Student: The target is a Pseudomonadota antibiotic biosynthesis monooxygenase: MSIRVTLNCQVKANQFAELRPFLEANLPNVRGFKGNRKVTVLFDDASGEMLLDEEWASVEHHQSYIAFISENGVLAQLQSFLACAPDIKYFKTLDI

The starting nanobody is: QVQLVESGGGLVQAGGSLRLSCAASERTSSLNTMGWFRQAPGKEREFVAAIQRVFERTDYADSVKGRFTISRDNNKNTISLQMNSLKPEDTAVYYCAASKLLSSRFLEEYVDHWGQGTQVTVSS

Predicted complex (target, then binder):
Amino acid sequence: MSIRVTLNCQVKANQFAELRPFLEANLPNVRGFKGNRKVTVLFDDASGEMLLDEEWASVEHHQSYIAFISENGVLAQLQSFLACAPDIKYFKTLDI
Amino acid sequence: QVQLVESGGGLVQAGGSLRLSCAASERTSSLNTMGWFRQAPGKEREFVAAIQRVFERTDYADSVKGRFTISRDNNKNTISLQMNSLKPEDTAVYYCAASKLLSSRFLEEYVDHWGQGTQVTVSS
């Protein structure tokens, strides 16, 4: 059973143009990380909100990825583009 | 093996203040969320406050917003809860809680480690 993770991020004013190359360079590493099933990036130009919509094999796989990018500095670099801490939520898939 | 040790509980008059602390016994770089829950007699345990290690995001129950402040010591696995303007309704056992999960919402089902609890009693 997979887990759905969302990260709602407020991008700093006028910073998406710089954020985009960073995402393009780093998303293959997310998609190639053990346990990642999917990553989709959504952006609302009007509000500056970015949504990272992710599917992982388990919570533990996602936590391993977070630890990896925390250690190698990628997380800090992502955070430098954001006005505040991301809103992170975990969702169960309902059988409906 | 992670152990959480609370301190700072006690008896205080309404309107007073207390500061709770919680220290983790081991290296806990994998504990991404720490926080506090409380349980009054005959009631369900409820969320009070949480702080994330990675983003340092804080979150509070509506009943304590503006009165309680959670903080973390950056060079230690210790969190604190400053409780101001205390009310008799704040009387409860306060539990330190920690989770490996990085979440903006600290649900009881996410908790990996619990402290033993510390009693806070607010007299009128």

Tutor: All structures and effects here are computed predictions, and real binding may differ.

Student: Numbering sequentially along each chain, what does changing the binder's leucine 101 to tyrosine do?

Tutor: The starting design has no reliable pose, so this CDR3 residue has no known partners. The variant is expected to be a weaker binder. It remains unplaced, leaving the cause unclear.

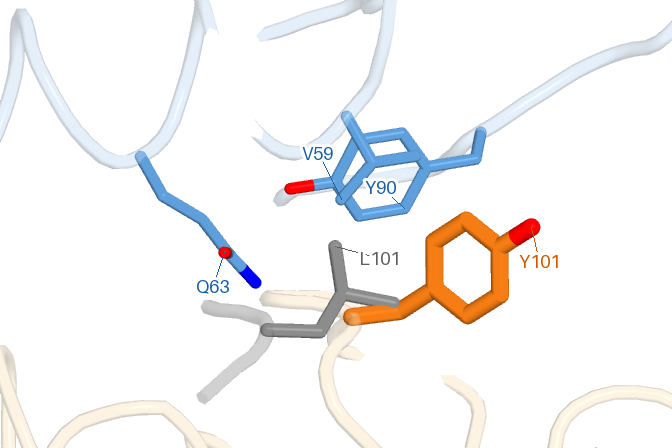
Leucine 101 to tyrosine near Val59, Gln63 and Tyr90, with the old side chain gray, the new orange and target residues blue. These views use one predicted model apiece and draw its polar contacts as dashes; the text goes by what most predictions agree on, which may be fewer bonds.

Student: And leucine 102 to isoleucine, next door?

Tutor: Its contacts are equally unknown. A weaker binder is expected, again without a dependable pose to explain why.

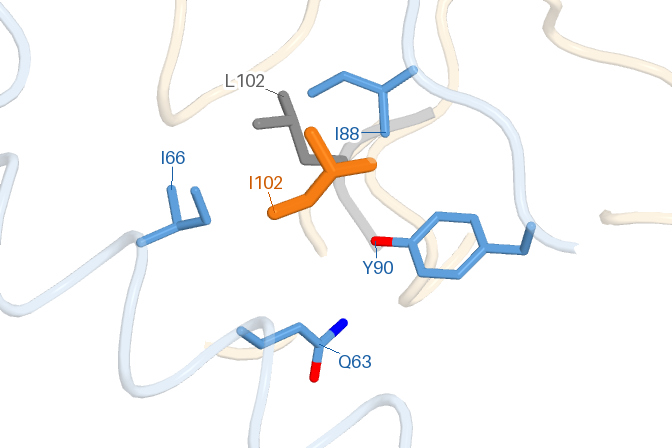
Leucine 102 to isoleucine, with target Gln63, Ile66, Ile88 and Tyr90.

Student: What about phenylalanine 55 to tyrosine, in CDR2?

Tutor: Phe55 has no established partners either. Adding the hydroxyl is expected to make a weaker binder, and the pose stays uncertain.

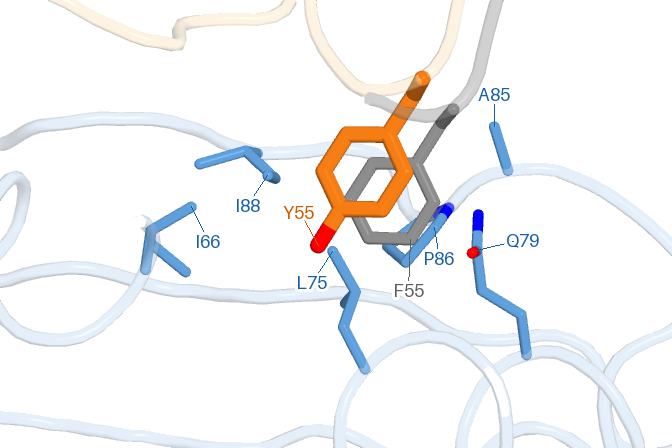
Phenylalanine 55 to tyrosine, with target Ile66, Leu75 and Ile88.

Student: Suppose threonine 33 goes to valine and valine 54 to isoleucine.

Tutor: Neither the CDR1 threonine nor the CDR2 valine has known contacts. Together the changes are expected to give a stronger binder, which becomes the running best. A credible pose emerges, with Ile54 against the target's helical Leu75 and Val33 making no persistent contact. Extra hydrophobic reach may help, but neither change can be credited alone.

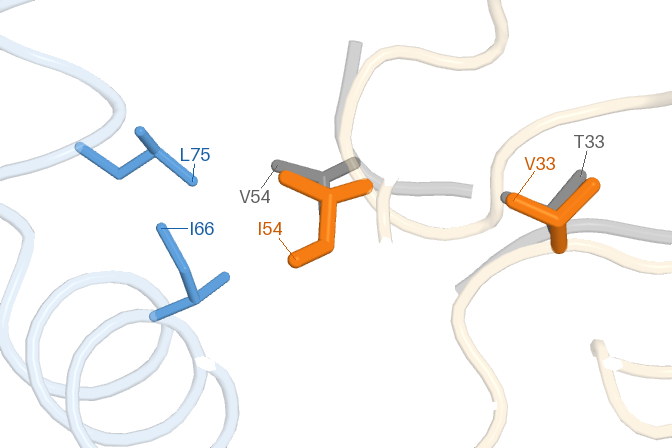
Valine 54 to isoleucine and threonine 33 to valine, with target Ile66 and Leu75.

Student: From there, serine 104 to threonine with arginine 105 to isoleucine?

Tutor: In CDR3, Ser104 nestles against and hydrogen-bonds to the target's Asp87. It also bonds to Ile88's backbone, including through its own backbone. Arg105 sits near the target's like-charged Lys89. This pair is expected to be a much weaker binder, with no reliable pose. Threonine's methyl might crowd the strand, though either change could be responsible.

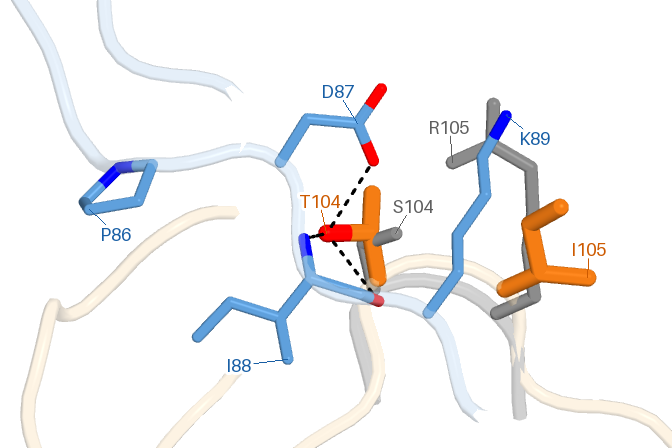
Serine 104 to threonine and arginine 105 to isoleucine, with target Asp87, Ile88 and Lys89.

Student: How about leucine 101 to arginine plus arginine 105 to aspartate?

Tutor: Leu101 lies against the target's Val59 and Tyr90, and Arg105 is still beside Lys89. Predicted binding is about the same, so the running best stands. Arg101 keeps only Tyr90, and Asp105 merely grazes Lys89. The binder's Leu102 gains packing and a backbone hydrogen bond with Gln63, while Phe55 loses Ala85. Gains and losses may cancel.

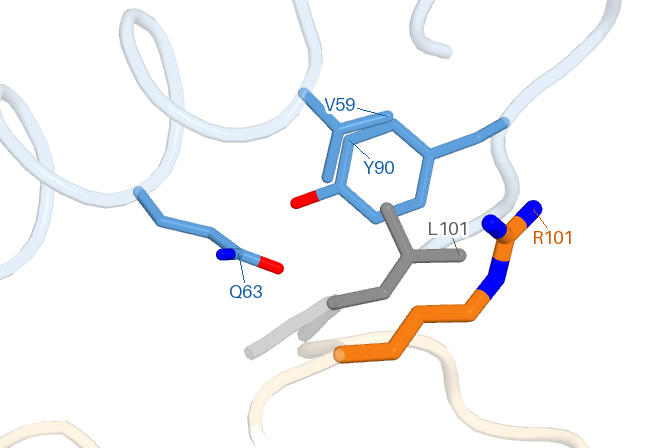
Leucine 101 to arginine, with target Val59, Gln63 and Tyr90.

Student: What does serine 104 to phenylalanine do?

Tutor: It replaces the serine bonded to Asp87 and Ile88. We expect a much weaker binder, and the pose becomes uncertain. The ring has no hydroxyl to offer and is probably too bulky so close to the target's backbone.

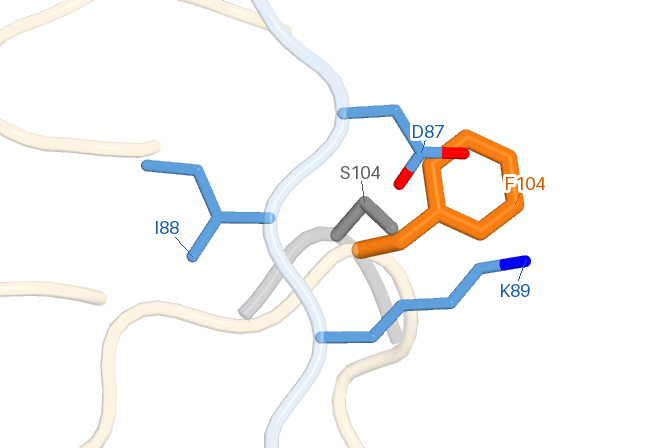
Serine 104 to phenylalanine, with target Asp87, Ile88 and Lys89.

Student: And phenylalanine 55 to glutamine?

Tutor: In the running best, that ring touches the target's helical Leu75 and Gln79, loop residues Ala85 and Pro86, and strand residue Ile88. With glutamine, a far weaker binder is expected, lacking a dependable pose. A flexible, polar amide likely suits this largely hydrophobic pocket poorly.

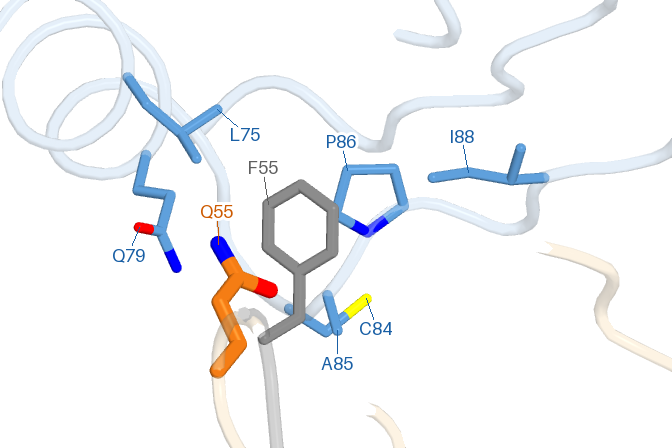
Phenylalanine 55 to glutamine, overlaid on the earlier pose, with target Leu75, Pro86 and Ile88.

Student: What if arginine 57 becomes tryptophan and serine 104 becomes valine?

Tutor: Arg57, in CDR2, rests on the target's Ala85 and hydrogen-bonds to Pro86's backbone, while Ser104 holds Asp87 and Ile88. The result is expected to be a much weaker binder, with no convincing placement. Losing serine's hydroxyl would fit the earlier rounds, but tryptophan's bulk may contribute.

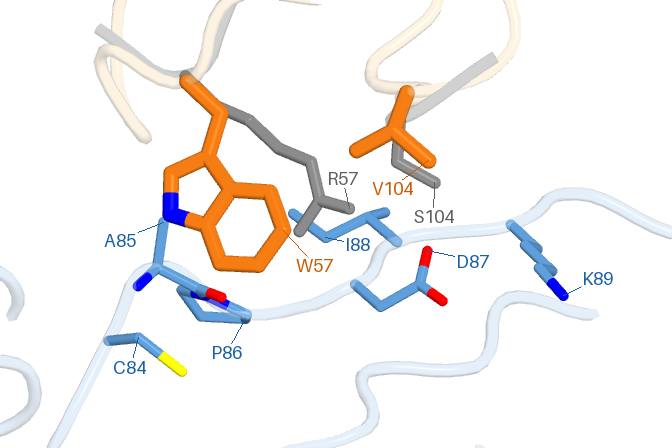
Arginine 57 to tryptophan and serine 104 to valine, overlaid on the earlier pose, with target Ala85 through Lys89.

Student: What happens with lysine 100 to threonine?

Tutor: This CDR3 lysine hydrogen-bonds through its backbone to the target's helical Gln63. Threonine is expected to make a weaker binder, and the pose is no longer reliable. A backbone bond could survive substitution, so the contacts don't explain this. Perhaps threonine's branching disturbs the loop.

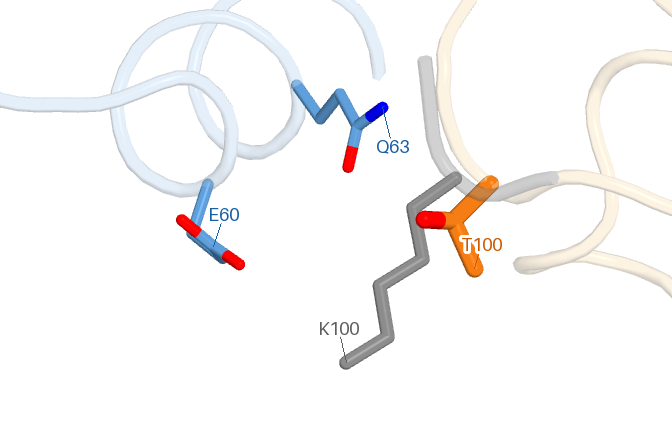
Lysine 100 to threonine, with target Glu60 and Gln63.

Student: And arginine 57 to lysine?

Tutor: Arginine has its Ala85 contact and its bond to Pro86's backbone. The variant is expected to be an equally good binder, and the running best stays. Lysine keeps Ala85 but drops the hydrogen bond, suggesting that bond matters little here.

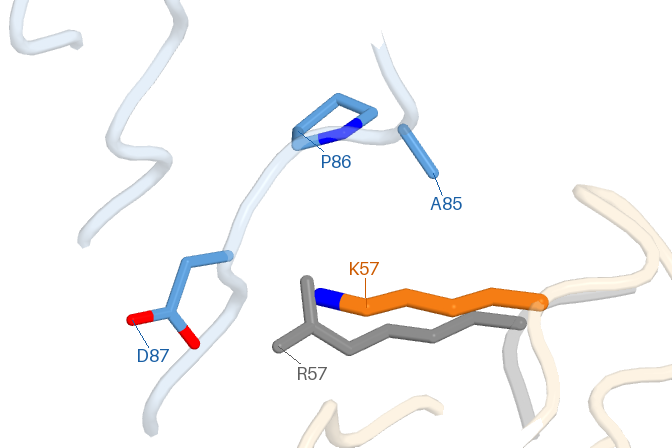
Arginine 57 to lysine, with target Ala85, Pro86 and Asp87.

Student: How does phenylalanine 55 to tyrosine fare on this background?

Tutor: The ring now starts among Leu75, Gln79, Ala85, Pro86 and Ile88. A much weaker binder is expected, and no trustworthy pose remains. The pocket may lack room or a partner for the hydroxyl. As with glutamine, polarity seems unwelcome.

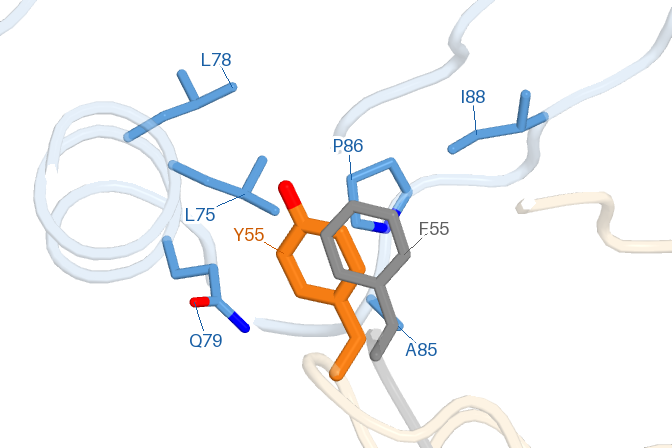
Phenylalanine 55 to tyrosine, with target Leu75, Leu78, Gln79 and Ile88.

Student: What about serine 103 to aspartate?

Tutor: Ser103, in CDR3, leans on the target's strand residue Tyr90. Aspartate is expected to make a much stronger binder, and this becomes the running best. It keeps that contact and adds a hydrogen bond to Tyr90's backbone. Elsewhere, Arg57 gains packing and a salt bridge with Asp87, and Phe55 trades Ala85 for Ile66. Ile54 leaves Leu75, and Leu102 loses its backbone bond to Tyr90. The carboxylate probably accepts a bond from an exposed backbone NH, resettling both loops.

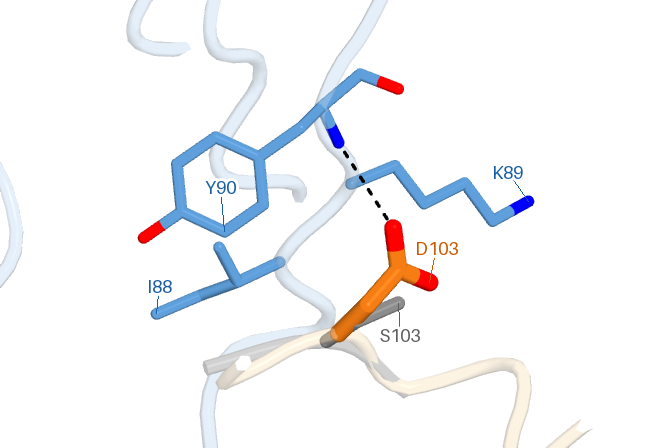
Serine 103 to aspartate, with target Ile88, Lys89 and Tyr90.

Student: On that design, valine 111 to isoleucine?

Tutor: Val111, in CDR3, has no lasting contact with the target. Binding is expected to be essentially unchanged, so the change is not kept. Isoleucine makes no stable contact either, which likely explains the indifference.

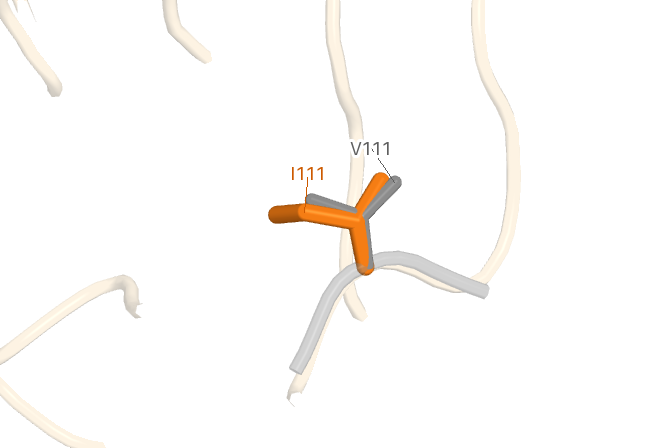
Valine 111 to isoleucine, with no target residue close enough to draw.

Student: And lysine 100 to serine together with valine 111 to isoleucine?

Tutor: Lys100 has its backbone bond to Gln63, and Val111 has no steady partner. This is expected to be neither a stronger nor a weaker binder, leaving the running best in place. Ser100 keeps the bond, Ile111 stays uninvolved, and Leu102 shifts from the target's Ile88 to Ile66. Lysine's charge appears dispensable. Threonine's branching may have been its problem, though the background differed.

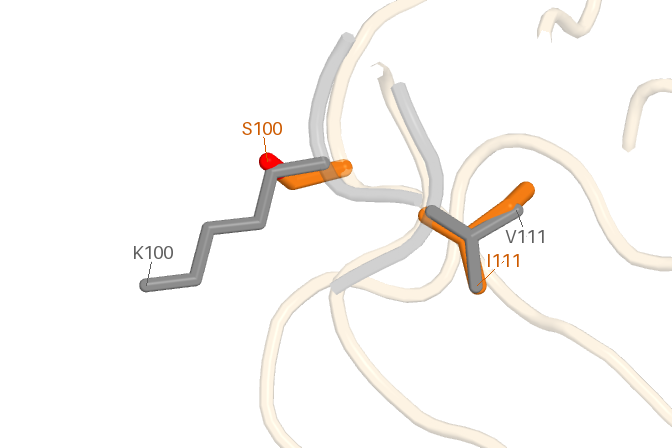
Lysine 100 to serine and valine 111 to isoleucine, with no target residue close enough to draw.

Student: What about phenylalanine 55 to isoleucine with aspartate 103 to valine?

Tutor: Phe55 sits among the target's Ile66, Leu75, Pro86 and Ile88, while Asp103 touches Tyr90 and bonds to its backbone. The expectation is a much weaker binder, without a reliable pose. Isoleucine may underfill the pocket, and valine's side chain cannot hydrogen-bond, but their effects can't be separated.

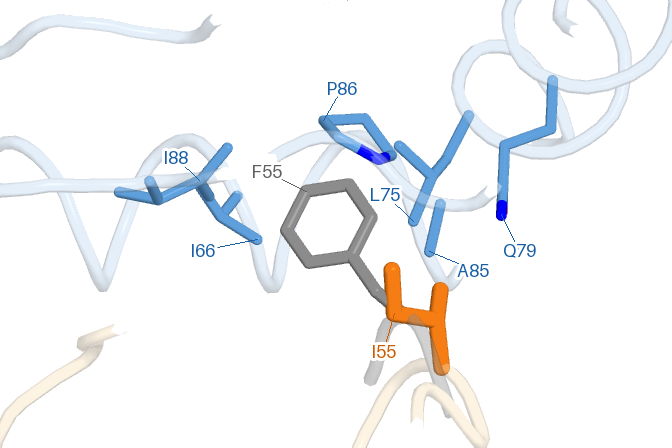
Phenylalanine 55 to isoleucine, overlaid on the earlier pose, with target Ile66, Leu75, Pro86 and Ile88.

Student: Which design is best overall?

Tutor: The one carrying Val33, Ile54 and Asp103. It has a confidently predicted interface and is expected to be a much stronger binder than the start.

Its sequence is: QVQLVESGGGLVQAGGSLRLSCAASERTSSLNVMGWFRQAPGKEREFVAAIQRIFERTDYADSVKGRFTISRDNNKNTISLQMNSLKPEDTAVYYCAASKLLDSRFLEEYVDHWGQGTQVTVSS

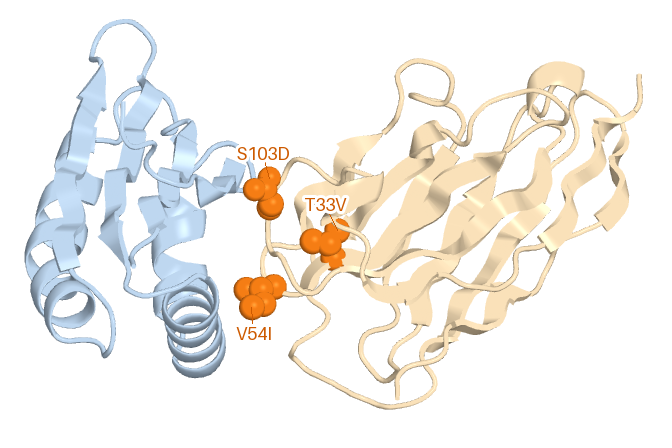
The final complex, with the target pale blue, the binder pale orange and side chains differing from the start as orange spheres.

Student: What does this target want from a binder?

Tutor: The predictions favor hydrophobic packing beside hydrogen bonding along a strand. In CDR2, they favor phenylalanine at 55 in the pocket of Ile66, Leu75, Pro86 and Ile88. The best design supports it with Ile54 against Ile66 and a positive Arg57 facing Asp87.

In CDR3, they favor aspartate at 103 for Tyr90's backbone and a small serine at 104 for Asp87 and Ile88. Leu101 covers Val59 and Tyr90, the backbones of 100 and 102 reach Gln63, and Arg105 meets Lys89 and Tyr90's backbone.

They argue against polar groups at 55, bulk at 104 and, more tentatively, branching near the backbone at 100, 102 or 104.